The target was the DUF3024 domain-containing protein from Vibrio sp. 10N.286.49.B3.

Target sequence: MMITNIRHNRLMKLADDLCINRNQNHPVELGKSLFEPYPEGVEFLKAHYLLDSVHSEYTKPIARLVHDIVDETWLLWFVDEKEEWVVYPYLNQPASLEVLLTEIKYDPQGLIWG

Starting binder sequence: LRRFFRILRRTARHLMRVYERERARFRALGPGDAETRAHNARLARSVASTFIDDMAHFARRMGIPGERYLARARRLFRRLGLRDAFDQFFREN

The predicted pose of the binder on its target:
């Protein structure tokens, strides 16, 4: 089931603020933070900009926040070293959106943005 | 395969220039030694991760399987002086 319109709009605003904040203090050569809607949540992506003109820009999905409607909590997924989507090991139980967004914003383990 | 490694060397030189620029910028802000070490570690990890992603992207686009380039790419990483951040990647691959 889709997140309600109010929850969806708030989530997109929070994701946008997170990406803007990260991009302000991060050199574009090391990737730009982006987000896109995802079923029951949001997906974060790292956009790579190739300096020399003949190479196309590409993006890599790196995290997903997914809502659990039963408990009204959130779960964070990331891409492991095998390129598989798995639950983030340092917050592997449902948590509040604020806790998970803080983990994504600061990436203290270096597992999300690199 | 010669074109692939030419691209990697250009990418590595560019990313190392970014590393040195950002390291110098942070040092100029006047933080303490512990803050500087933490920043430089995060920066090195970001550079290594970005390079690894670019390497994988170009290898896929050019149809080059890992067994044909990873050993040589590992030697390139060691020469860049970011050994600690890169060694974890190559141990896992």

All structures and binding effects here were computed, and would need experiments to confirm them.

## Variant 1

Swapping T to I at position 11 and H to R at position 14, both on the binder's first helix, was predicted to be helpful. T11 had made no lasting contact, whereas I11 packed against target L50. Position 14 left target L51 for E29 and L50, and hydrogen-bonded to the backbone of Y49 and L50. Arginine's reach and hydrogen-bond donors probably suited this loop, though the swaps shared the credit. Both entered the template, the best design so far.

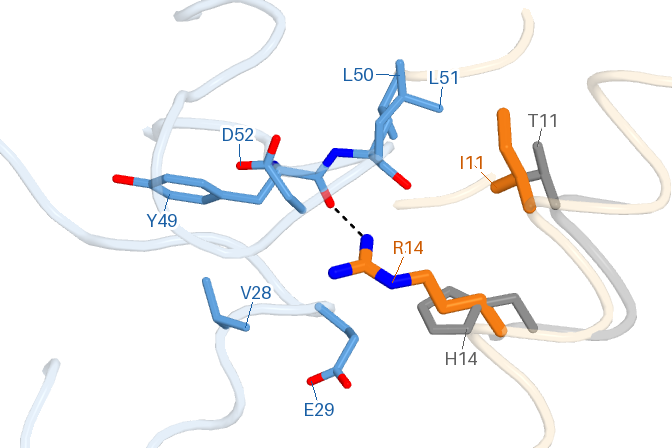
H to R at position 14 and T to I at position 11 (old gray, new orange), with target E29, Y49 and L50 (blue). Dashes in these pictures mark polar contacts in a single prediction; the text goes by what most predictions agree on, which may be fewer bonds.

## Variant 2

Together, R to D at position 21, D to E at position 54 and F to Y at position 58 were predicted to be harmful. Position 21 lost its salt bridge to target E29, which an acid cannot supply. On the second helix, E54 kept target H48 but gave up the hydrogen bonds to target Y58, while the new tyrosine left target E57. The template stood.

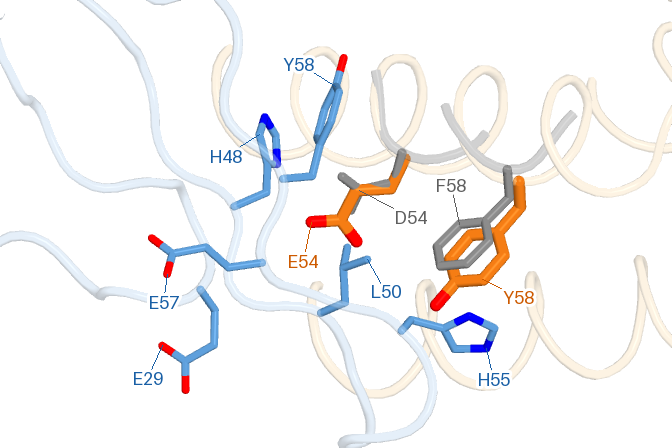
D to E at position 54 and F to Y at position 58, near target H48, L50 and Y58.

## Variant 3

The prediction for L to A at position 15 with R to S at position 61 was harmful. Both replacements were apparently too short: A15 no longer reached target E29, and uncharged S61 lost the salt bridge to target E57.

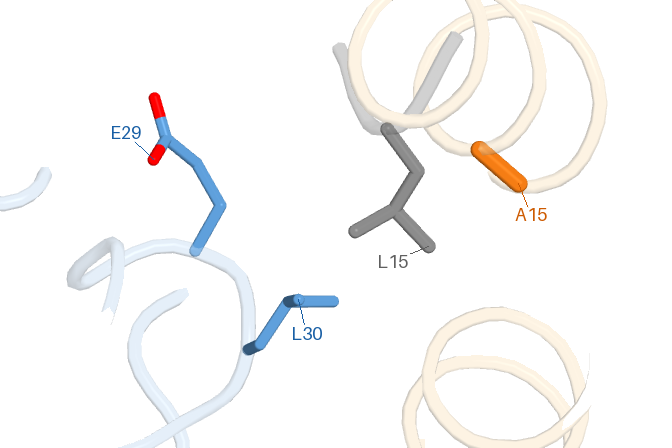
L to A at position 15, beside target E29 and L30.

## Variant 4

Combining R to I at position 14, L to K at position 15 and S to Q at position 49 was predicted to be harmful. I14 still touched target E29, but its hydrocarbon side chain could not hydrogen-bond to the loop. A new bond from K15 to the target's E29 backbone apparently failed to compensate, and Q49 simply stayed against target G114.

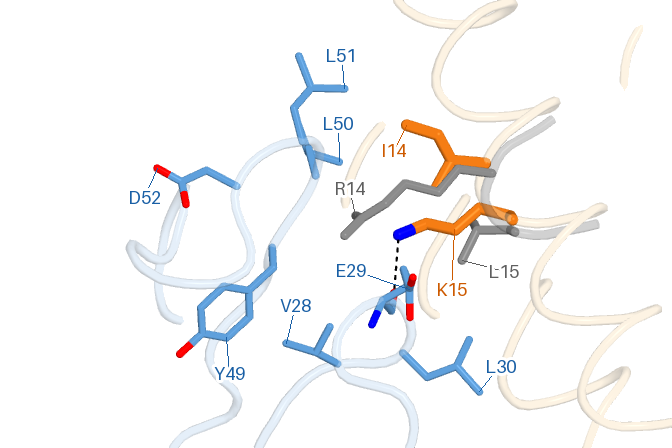
R to I at position 14 and L to K at position 15, near target E29 and L50.

## Variant 5

V to R at position 18 and F to E at position 58 made a pair predicted to be harmful. R18 formed a salt bridge with target E29, but binder R21 lost its own. E58 only grazed target L50 and left E57, plausibly because an acid fits poorly between a leucine and another acid.

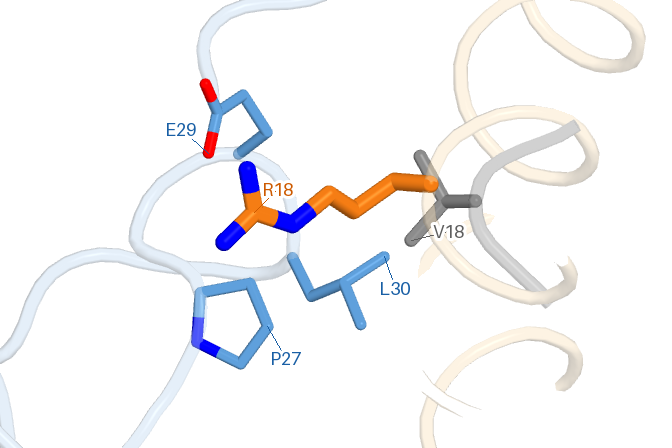
V to R at position 18, with target P27, E29 and L30.

## Variant 6

Swapping R to Y at position 14, L to E at position 15 and E to A at position 92 was computed to be harmful. Y14 lay against target E29 and D52 without arginine's backbone hydrogen bonds. Position 15 shifted from target E29 to L30, perhaps avoiding a like charge, and the binder's tail lost a faint contact with target E81.

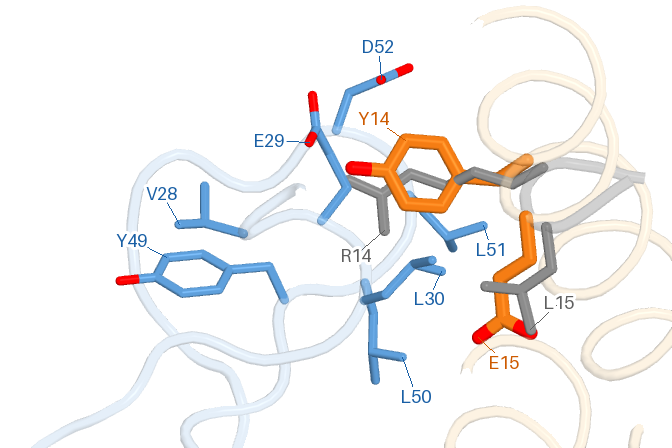
R to Y at position 14 and L to E at position 15, near target E29, L30 and D52.

## Variant 7

R to Y at position 14, S to A at position 46 and F to Y at position 58 were jointly predicted to be harmless, and the template stayed. Position 14 again lost its loop hydrogen bonds, and position 58 left target E57. However, binder I11 and Y14 picked up target L51, while A46, V47 and T50 engaged target L30. Those gains may have offset the losses.

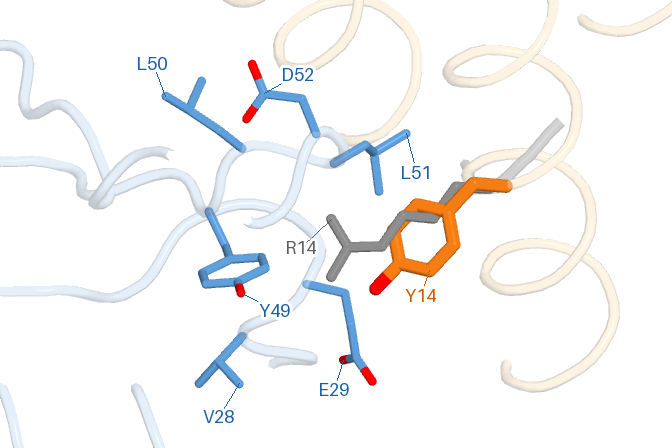
R to Y at position 14, beside target E29 and L51.

## Variant 8

The combination of M to L at position 55, F to Y at position 58 and D to Y at position 87 was predicted to be helpful and became the template. The contacts did not explain why. Positions 55 and 87, on the second and fourth helices, had no stable target partner before or after, and position 58 kept target L50 while losing E57.

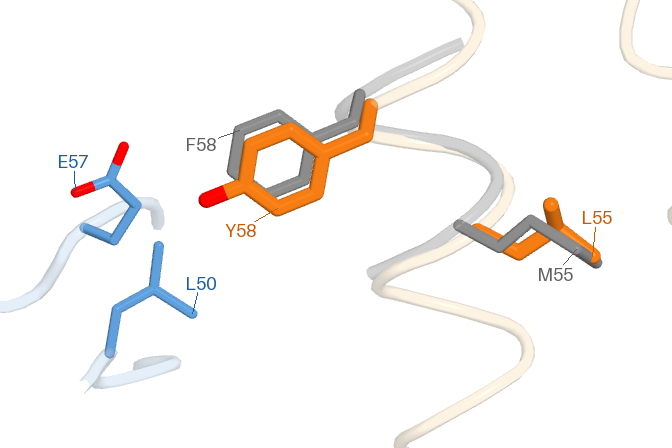
F to Y at position 58 and M to L at position 55, with target L50 and E57.

## Variant 9

Changing R to E at position 13, D to G at position 54 and R to E at position 75 was predicted to be harmless, and was not carried forward. Positions 13 and 75 stayed out of contact. G54 gave up aspartate's hydrogen bonds to target Y58, while binder I11 gained packing on target L50 and L51, suggesting those bonds were replaceable.

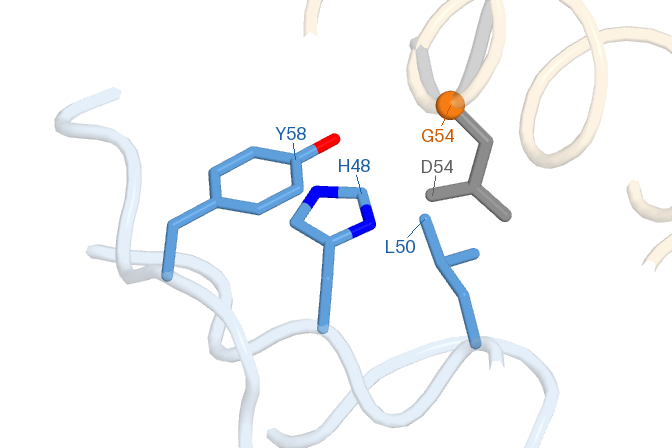
D to G at position 54, near target H48, L50 and Y58.

## Variant 10

P to A at position 31, D to G at position 54 and A to R at position 56 were predicted to be helpful, and all joined the template. Loop position 31 stayed out of contact, and G54 again shed its hydrogen bonds. Unlike alanine, R56 reached target E83 and formed a salt bridge, despite the like charge of target K60 nearby. Binder I7 and R10 also gained target L51, and I11 gained L50. The bridge was a plausible contributor, though not tested alone.

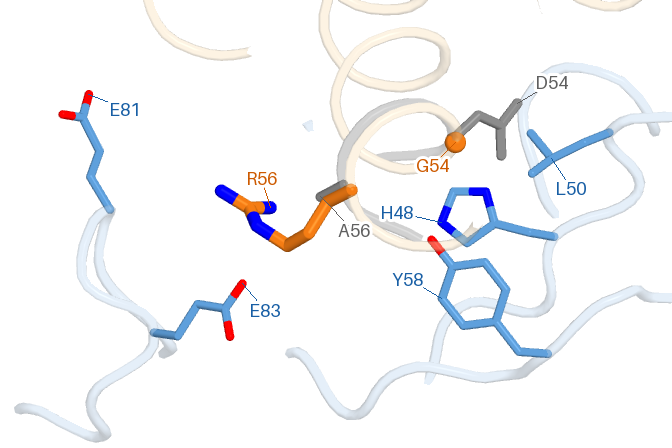
D to G at position 54 and A to R at position 56, with target H48, Y58 and E83.

## Variant 11

The modelled effect of L to S at position 15, L to V at position 43 and Y to W at position 58 was very harmful. Positions 15 and 43 only brushed the target either way. The template's tyrosine had by now contacted both target L50 and E57, but W58 kept only E57, and binder I7 and I11 lost target L51. The larger ring may have disturbed this hydrophobic patch.

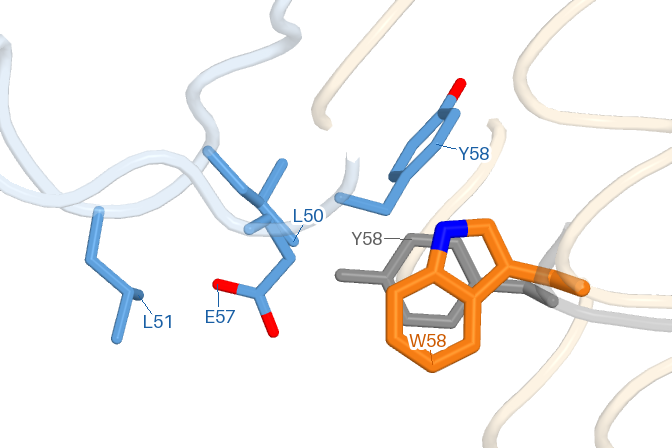
Y to W at position 58, beside target L50, L51 and E57.

## Variant 12

Swapping R to K at position 14, V to I at position 18 and R to Y at position 21 was predicted to be harmful. In this template, R14 had bonded to the target's Y49 and L50 backbone and to S53, while lying along L50, L51 and D52. K14 touched only target E29. I18 preserved valine's contacts, but Y21 lost the salt bridge to target E29.

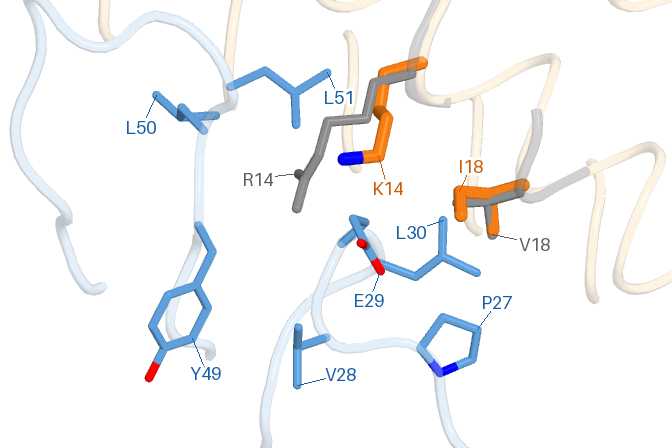
R to K at position 14 and V to I at position 18, near target P27, E29 and L50.

## Variant 13

Pairing R to K at position 14 with L to F at position 43 was predicted to be harmful. F43 turned a glancing contact into packing on target P27 and L30. K14 kept a hydrogen bond to target S53 but lost those to the backbone, suggesting that positive charge could not replace arginine's branched head.

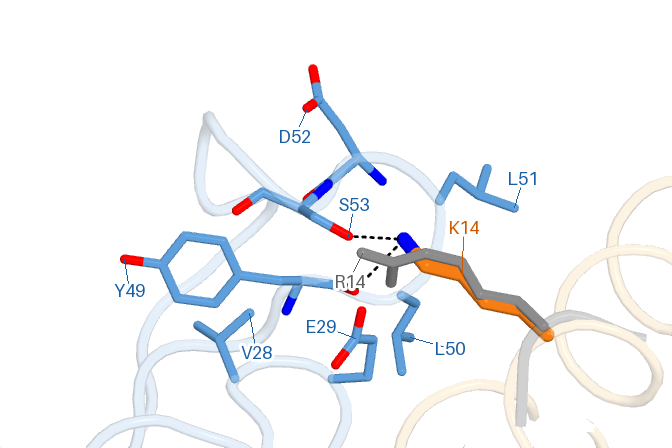
R to K at position 14, with target E29, L50 and S53.

## Variant 14

For R to Q at position 14, L to A at position 43 and V to A at position 47, the predicted effect was harmful. Glutamine can donate hydrogen bonds, yet Q14 contacted only target E29, perhaps being too short for the loop. The alanines replaced residues that had merely skimmed target L30.

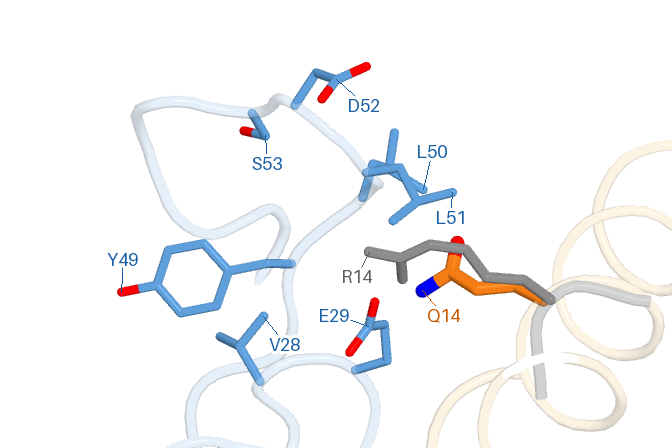
R to Q at position 14, near target E29, Y49 and L50.

## Variant 15

R to L at position 14 with R to A at position 25 was predicted to be strongly harmful. L14 lost all of arginine's loop contacts, and binder I7, R10 and I11 came off target L51. Position 25 had no lasting contact either way, so the leucine was the likelier cause.

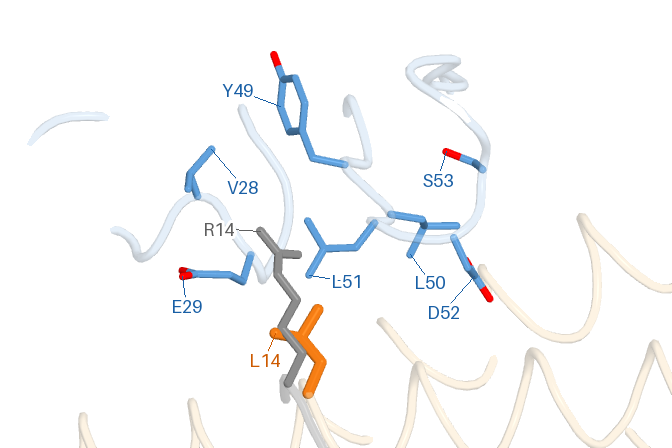
R to L at position 14, beside target E29, L50 and L51.

## Variant 16

Swaps of R to Y at position 14 and Y to R at position 58 were computed to be very harmful. Y14 touched target E29 and L51 without hydrogen-bonding to the loop. R58 made a salt bridge with target E57, which apparently could not make up for both positions leaving target L50.

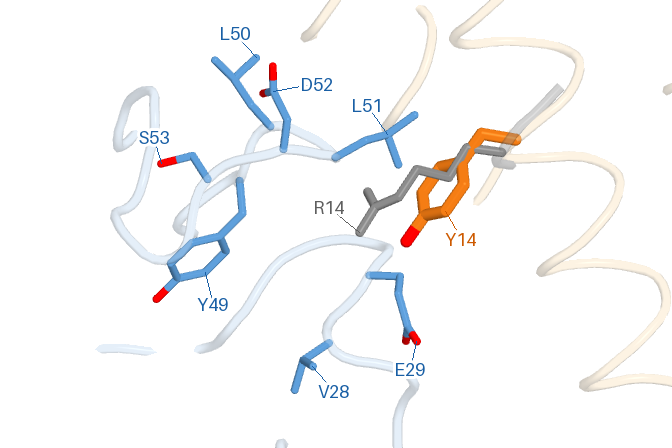
R to Y at position 14, with target E29, L50 and L51.

## Variant 17

Taken together, I to F at position 11, R to L at position 14 and R to S at position 56 were predicted to be severely harmful. F11 kept target L51 but lost L50, L14 only brushed target L51, and S56 lost the bridge to target E83. Both interface helices gave up contacts, so blame could not be apportioned.

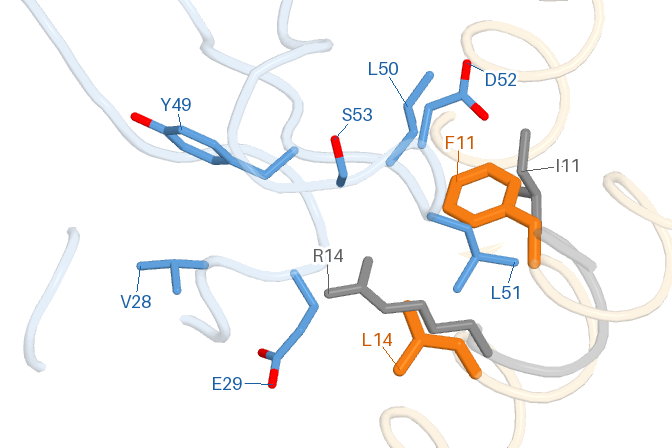
R to L at position 14 and I to F at position 11, near target L50 and L51.

## Variant 18

V to Y at position 47 and S to N at position 49 were predicted to be harmful. N49 kept serine's contact with target G114, and Y47 rested on target L30, which valine had scarcely reached. However, binder V18 lost that leucine and R21 lost its bridge to target E29, as though the ring had crowded the first helix.

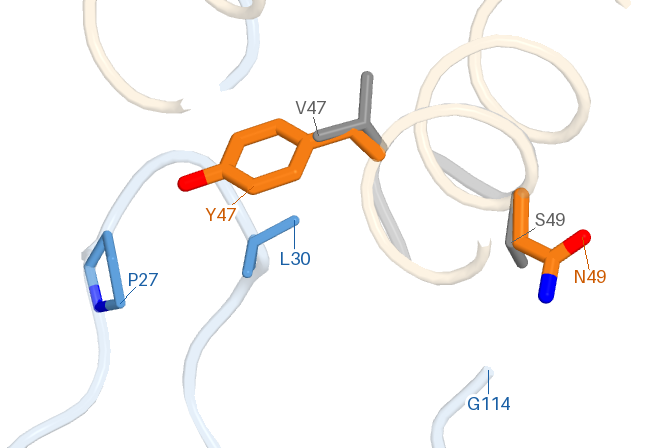
S to N at position 49 and V to Y at position 47, with target P27, L30 and G114.

## What the predictions favored

The best design was variant 10, predicted to bind far better than the start. It carried I11 and R14 from variant 1, L55, Y58 and Y87 from variant 8, and its own A31, G54 and R56.

Final binder sequence: LRRFFRILRRIARRLMRVYERERARFRALGAGDAETRAHNARLARSVASTFIDGLRHYARRMGIPGERYLARARRLFRRLGLRDAFYQFFREN

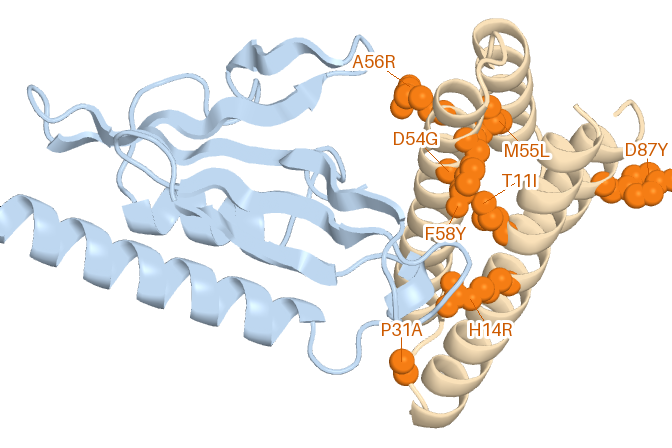
The final complex, with the target pale blue, the binder pale orange and side chains changed from the start as orange spheres.

The predictions favored a binder that held the target's loop from Y49 to S53. Arginine at binder position 14 supplied the hydrogen bonds, while I7, I11 and a tyrosine ring at position 58 covered target L50 and L51. Nearby, binder V18 met target P27 and L30, and positively charged R21 paired with target E29. On the second helix, D53 engaged target H48 and K60, H57 lay against target Y58, and R56 and R60 paired with target E83, although positions 53, 57 and 60 were never varied. Position 54 needed no side chain.

The predictions argued against replacing binder R14, which broke even only once, removing the positive charge at position 21, putting tryptophan or a charged residue at 58, or adding a bulky ring at 47. Because the swaps always came in groups, each of these preferences remained an inference.